Side-chain changes in a minibinder against D-alanine--poly(phosphoribitol) ligase subunit 2

The target is D-alanine--poly(phosphoribitol) ligase subunit 2 from Chloroflexota.

Target sequence: MSDWNATRDTIRDFLLTKLIRNPRLKLGDTDPLITGGLIDSFSLVEVQLFIEEKYGFRPADIDMTVETMDTLKQMVDYVEANRPQ

Starting binder sequence: SIYEDRLIRIAINNIENLFRQLEHIAESGDLKEYLENGEFEKLIKQAGSMIKRLKKEEKETDDKEKKEKFEALQILLDIFLKKVKKYEEIAKNQ

Folding the sequences together gives this model.
Amino acid sequence: MSDWNATRDTIRDFLLTKLIRNPRLKLGDTDPLITGGLIDSFSLVEVQLFIEEKYGFRPADIDMTVETMDTLKQMVDYVEANRPQ
Amino acid sequence: SIYEDRLIRIAINNIENLFRQLEHIAESGDLKEYLENGEFEKLIKQAGSMIKRLKKEEKETDDKEKKEKFEALQILLDIFLKKVKKYEEIAKNQ
């Protein structure tokens, strides 16, 4: 909510530097990540581990799917909805 | 490793979702629309990418039980691919 942009910037940096490995890529909030071929669905393991380490909660395995996590916005919305206060 | 365990669990969930998506397409009665929208091509590409990644993980792990799980997941995806291609062929003949 109040930290949405900070969370977006943090997850975007992680995606660009650790998964996509192209920090110069202009990644929009709604660009398709998995269905657009930038990462594969198994990269969601690394997303799950990052969220757990960074935000202190473990995303449910059932939520780590293309339908739920195909865009930066979806990832950020998920984190903001589930993170501890 | 915790990475491999989570990868296997997430792989199972994603493969189940692929099968559910295909069941939805089959039950819709609108196979030609899915063909024209490129949905079969998307499913084939997703499954192919998953198989490629599972082959890599199978080669890299030294845990026999995990090698067997990675191989089993590849077999499930091969089954999925055969079903998708069957429905794609049916759609082309409508």

All structures and binding outcomes here are computed predictions, not measurements.

Step 1 changes Arg6 to Gln, Ile10 to Leu and Asn14 to Glu in the binder's first helix, and predicted affinity falls. In the starting design, Arg6 forms a salt bridge with target Glu52, Ile10 rests against target Val45 and Met64, and Asn14 hydrogen bonds to the Met64 backbone. The variant cannot be placed reliably on the target, so its contacts offer no explanation. The starting design remains the incumbent, the best so far and the basis for further changes.

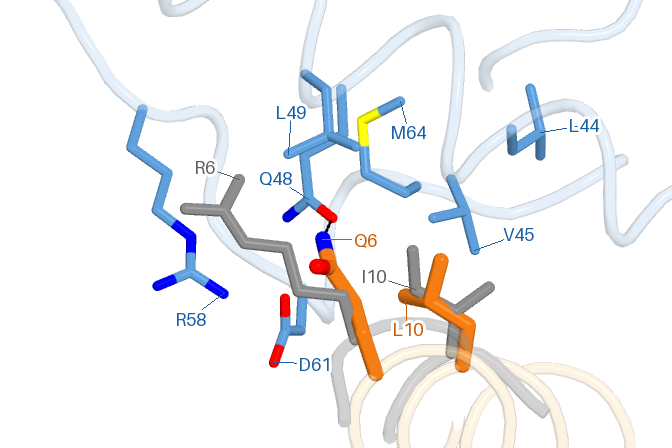
Ile10 to Leu and Arg6 to Gln near target Val45, Leu49 and Met64, with old side chains gray, new ones orange and target residues blue. Here and below, any dashes link polar atoms that lie close in one sampled model; the discussion ignores those that don't recur across predictions.

Step 2 changes Asn13 to Ile, also in the first helix, and the design ranks better. The asparagine hydrogen bonds to the backbone of target Asp61, whereas isoleucine lies against both Asp61 and its neighbor Ile62. Covering this partly nonpolar surface with a branched hydrocarbon is probably worth more than a hydrogen bond that water can also supply. Ile13 is carried forward.

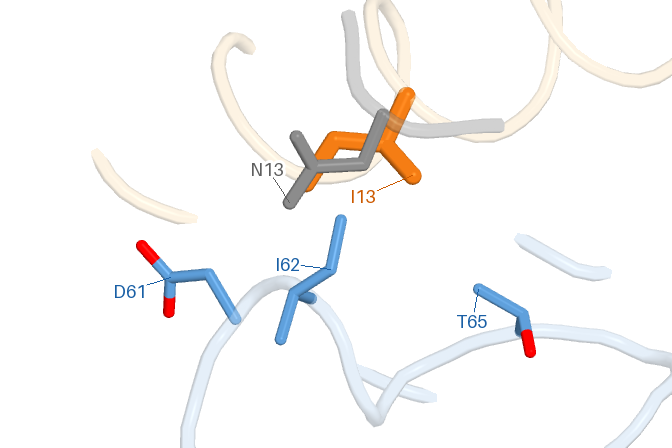
Asn13 to Ile, beside target Asp61, Ile62 and Thr65.

In step 3, Arg6 to Lys, Leu7 to Met and Ile10 to Phe together decrease predicted affinity. Lysine keeps the incumbent's hydrogen bond to target Gln48 but loses the Glu52 salt bridge, perhaps because it is shorter than arginine. Binder residue 7 shifts from target Val45 to Phe42, and Phe10 spreads onto target Leu44, Gln48 and Asp61. A wider footprint evidently does not guarantee a better design, though no single change can be blamed.

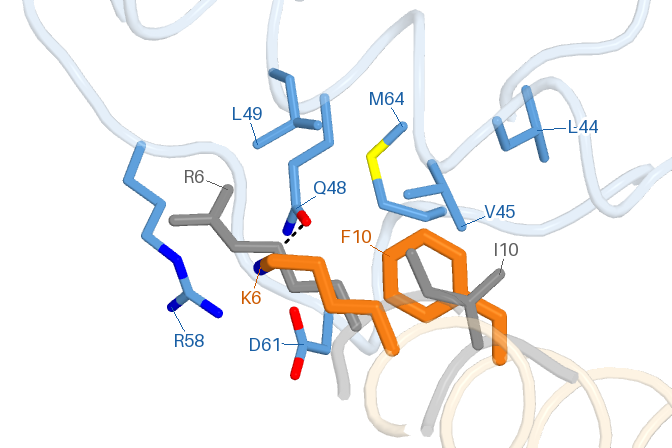
Arg6 to Lys and Ile10 to Phe, with target Leu44, Val45, Gln48 and Met64.

Step 4 pairs Arg6 to Leu with Ile13 to Leu and ranks far worse. Leu6 finds nonpolar partners in target Val45 and Leu49, but cannot reproduce arginine's polar bonds to Gln48 and Glu52. Leu13 stays on target Asp61 and loses Ile62, showing how side chains of equal size but different branching can fit differently. Either loss could contribute.

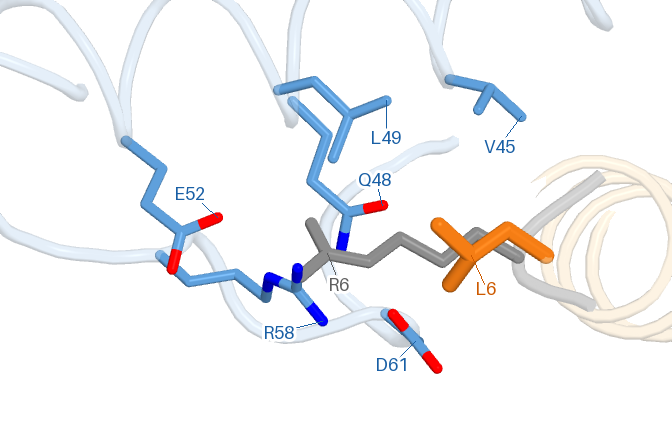
Arg6 to Leu, among target Val45, Gln48, Leu49 and Glu52.

Step 5 makes the changes Tyr3 to Arg, Ile13 to His and Arg53 to Thr, and predicted affinity decreases. Arg3 replaces a hydrogen bond to target Glu46 with a salt bridge, while His13 only grazes target Ile62. In the binder's third helix, Thr53 gives up salt bridges to target Asp40 and Glu46, although it and binder Ser49 now hydrogen bond to Asp40. The lost packing at position 13 is one plausible cause.

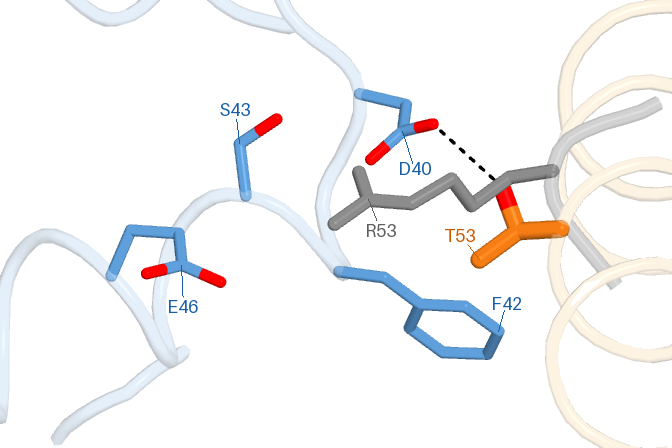
Arg53 to Thr, facing target Asp40, Phe42, Ser43 and Glu46.

With Tyr3 to Arg and Asn17 to Ile in step 6, predicted affinity rises. Near the start of the first helix, Arg3 again pairs with the oppositely charged target Glu46. Farther along, Asn17 hardly reaches target Thr65, whereas Ile17 settles against Thr65 and Glu67. Binder Ile10 also gains target Leu44, and binder Asn14 adds contact with Thr65 and a hydrogen bond to the target's Val66 backbone. A closer fit along this loop may explain the gain, but neither change is tested alone. Both enter the incumbent.

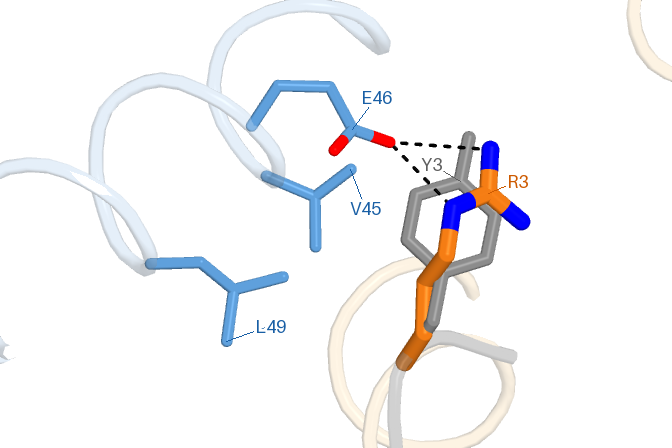
Tyr3 to Arg, alongside target Val45, Glu46 and Leu49.

Step 7 changes Arg6 to Met and Ile13 to Lys, and predicted affinity falls sharply. Methionine lies along target Val45, Gln48 and Leu49, without the Gln48 hydrogen bond or Glu52 salt bridge. Lys13 merely brushes target Ile62, and binder Ile10 slips off target Leu44. Although target Asp61 is nearby, the lysine forms no salt bridge, a reminder that opposite charges also need suitable geometry.

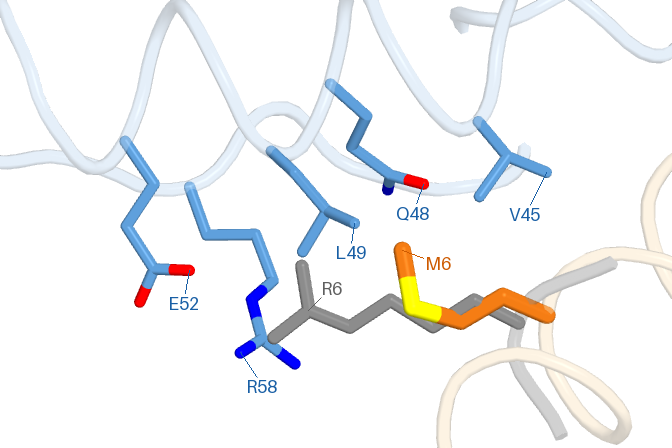
Arg6 to Met, with target Val45, Gln48, Leu49 and Glu52.

Step 8 combines Arg9 to Glu, Ile13 to His and Arg53 to Thr. The result ranks far worse. Reversing the charge at position 9 removes a salt bridge to target Asp61 and puts one acid near another, a likely penalty. This time His13 keeps contact with target Asp61 and Ile62. Thr53 trades its salt bridge to target Asp40 for a hydrogen bond, and binder Arg6 loses its bond to target Gln48.

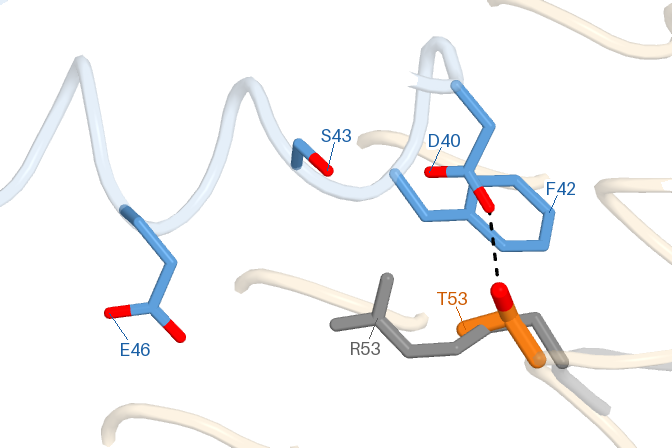
Arg53 to Thr, near target Asp40 and Phe42.

In step 9, Arg6 to Tyr and Arg9 to Leu bring a large decrease in predicted affinity. Tyrosine sits against target Val45 and Leu49 and hydrogen bonds to target Arg58, while Leu9 scarcely meets target Asp61. Removing the arginines relieves their like-charge approach to Arg58, but sacrifices the salt bridges to target Glu52 and Asp61. Those attractions appear to outweigh the repulsion.

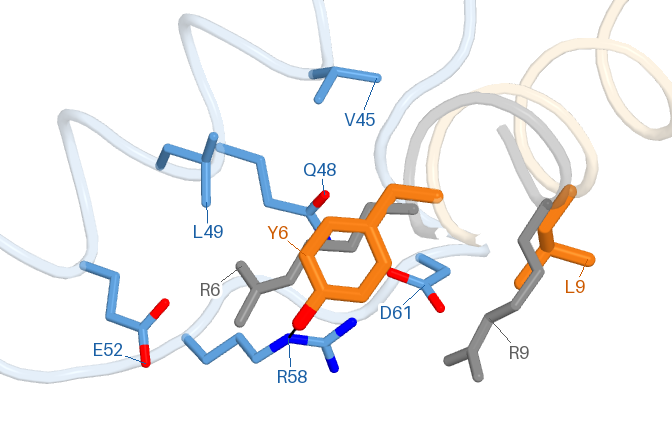
Arg6 to Tyr and Arg9 to Leu, opposite target Glu52, Arg58 and Asp61.

Step 10 changes Ser49 to Ala in the third helix, leaving predicted affinity essentially unchanged. Both side chains only skim target Asp40, so the hydroxyl seems to contribute little. Binder Leu7 loses contact with target Phe42 at no evident cost. The incumbent keeps its serine.

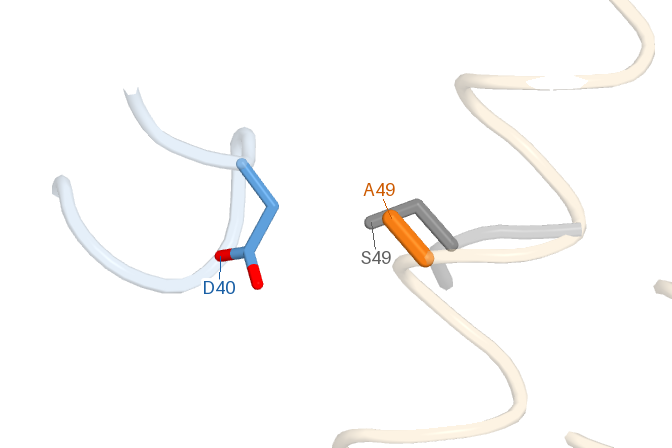
Ser49 to Ala, next to target Asp40.

Step 11 changes Ile10 to Thr, and the design ranks far worse. Isoleucine occupies a hydrophobic patch formed by target Leu44, Val45 and Met64. The smaller, more polar threonine reaches only Val45, and binder Asn14 also loses target Thr65. Because this change comes alone, it is good evidence that the patch favors a substantial nonpolar side chain.

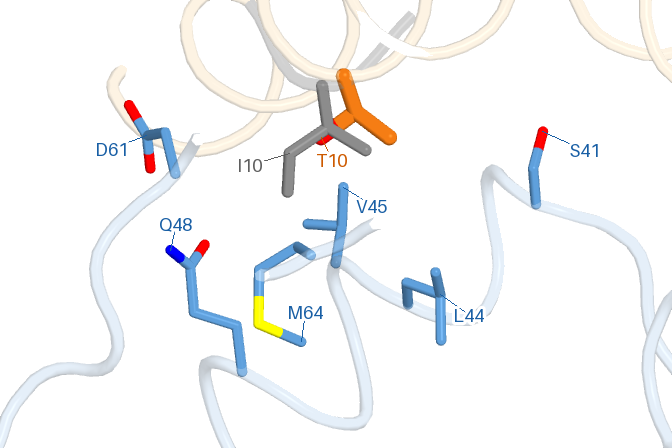
Ile10 to Thr, among target Leu44, Val45 and Met64.

With Arg9 to Gly and Ile13 to Tyr in step 12, predicted affinity falls. Tyrosine preserves the contacts with target Asp61 and Ile62, but glycine cannot form the Asp61 salt bridge, and binder Ile10 exchanges target Leu44 for Asp61. Glycine also tends to destabilize helices, making position 9 the likelier source of the loss, though tyrosine may share in it.

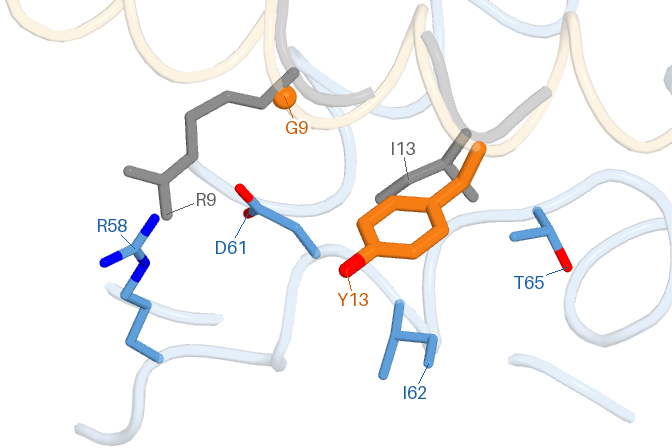
Ile13 to Tyr and Arg9 to Gly, with target Arg58, Asp61 and Ile62.

Step 13 makes the change Arg53 to Thr alone, and it ranks about level with the incumbent. Threonine stays against target Phe42, and hydrogen bonds from Thr53 and binder Ser49 to target Asp40 may compensate for the lost salt bridge. Binder Arg6 loses its bond to target Gln48, which therefore looks dispensable. This suggests that the drop in step 8 arises mainly at positions 9 or 13. Arg53 is retained.

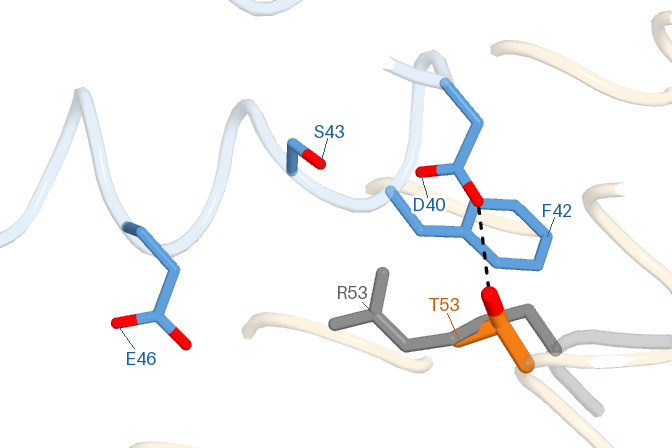
Arg53 to Thr, beside target Asp40, Phe42 and Ser43.

Step 14 changes Glu89 to Lys, and predicted affinity holds steady. The position lies in the binder's fourth helix, where neither residue makes lasting contact with the target. That is presumably why even a charge reversal matters so little. The change is not kept.

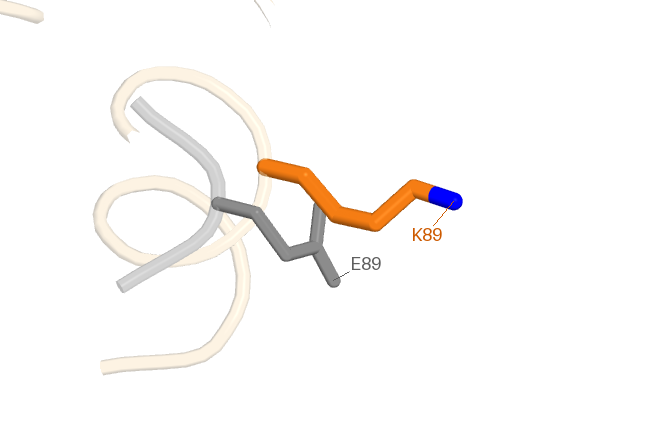
Glu89 to Lys, with no target residue close enough to draw.

In step 15, Glu88 to Asp leaves the ranking about the same. This shortens an acidic side chain in the fourth helix, which has no stable target partner before or after. The incumbent stands.

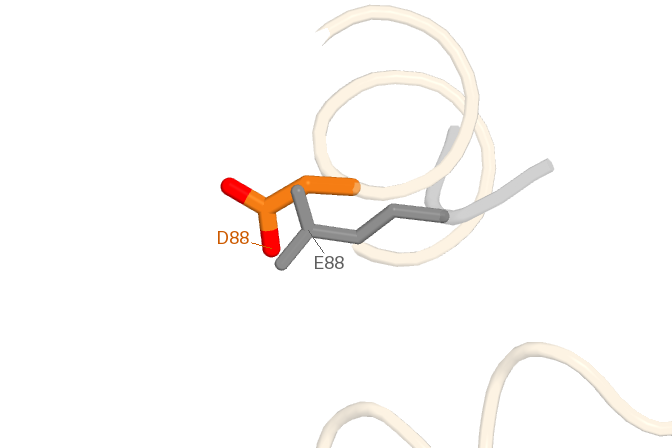
Glu88 to Asp, with no target residue within drawing range.

Step 16 changes Arg3 to Val and Ile17 to Tyr, and predicted affinity decreases. Valine loses the salt bridge to target Glu46 and makes only glancing contact with target Val45 and Leu49. Tyr17 keeps target Glu67 but moves from Thr65 to Val66. Binder Arg53 picks up Glu46, yet binder residues 6, 10 and 14 all lose some packing, suggesting a less well seated first helix.

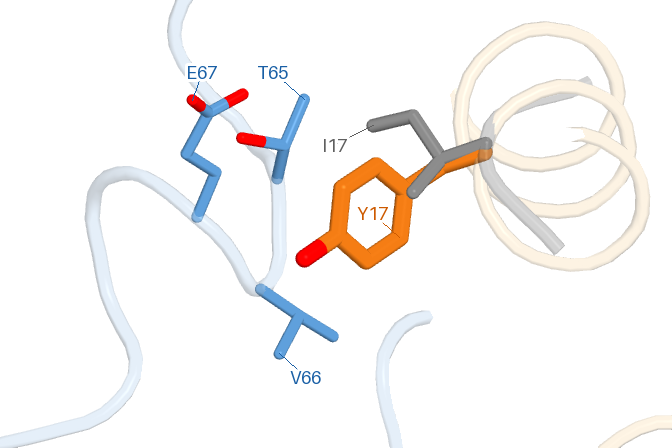
Ile17 to Tyr, along target Thr65, Val66 and Glu67.

Step 17 combines His24 to Glu, Ser49 to Ala and Leu54 to Ala, and predicted affinity increases greatly. The changed residues' own contacts do not explain it: position 24 in the first helix has no steady partner, 49 still skims target Asp40, and 54 still meets target Phe42. Elsewhere, binder Gln21 gains a hydrogen bond to target Glu67, and binder Gln46 and Arg53 settle against target Thr35 and Asp40, respectively. A smaller residue at 54 might let the third helix sit closer. However, only Ser49 to Ala has been tried alone, with little effect, so the credit cannot be assigned. All three changes are kept.

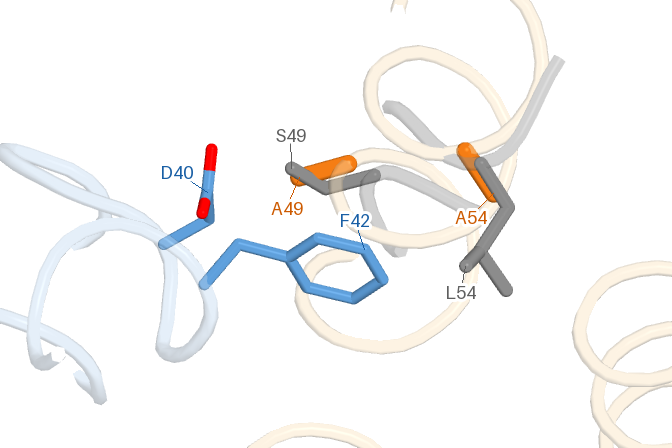
Leu54 to Ala and Ser49 to Ala, with target Asp40 and Phe42.

This design is the best overall and ranks far better than the start, with a confidently predicted interface. It carries Tyr3 to Arg, Asn13 to Ile, Asn17 to Ile, His24 to Glu, Ser49 to Ala and Leu54 to Ala.

Final binder sequence: SIREDRLIRIAIINIEILFRQLEEIAESGDLKEYLENGEFEKLIKQAGAMIKRAKKEEKETDDKEKKEKFEALQILLDIFLKKVKKYEEIAKNQ

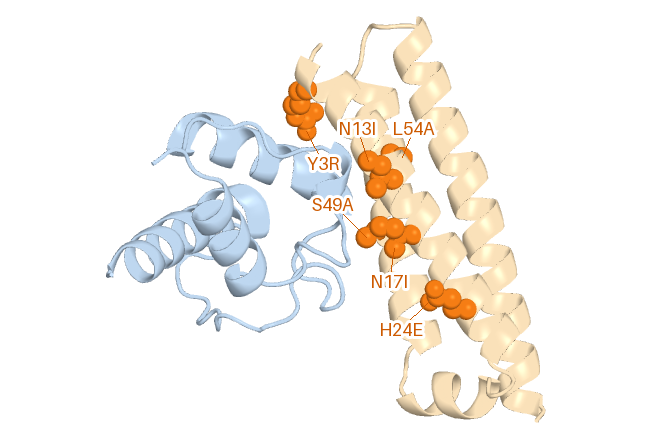
The final complex, with the target pale blue, the binder pale orange and side chains that differ from the start as orange spheres.

Against this target, the predictions favor a first helix that combines nonpolar packing with well-placed positive charges. Binder Ile10 covers target Leu44, Val45 and Met64, while Ile13 lies on target Asp61 and Ile62, and Ile17 on target Thr65 and Glu67. Binder Asn14 bonds to the target's loop backbone, and arginines at 3, 6 and 9 pair with target Glu46, Glu52 and Asp61, respectively. Binder Leu7, Ala11, Met50, Arg53 and Ala54 surround target Phe42, with threonine tolerated at 53. Glu24, Ala49 and Ala54 are favored as a set.

The predictions disfavor a small polar residue at binder position 10. They also disfavor replacing Arg6, Arg9 or Ile13, although that evidence comes from combined changes. Changes at 88 and 89 offer little. The favored binder keeps its salt bridges to target Glu52 and Asp61 and presents branched nonpolar side chains at 10, 13 and 17.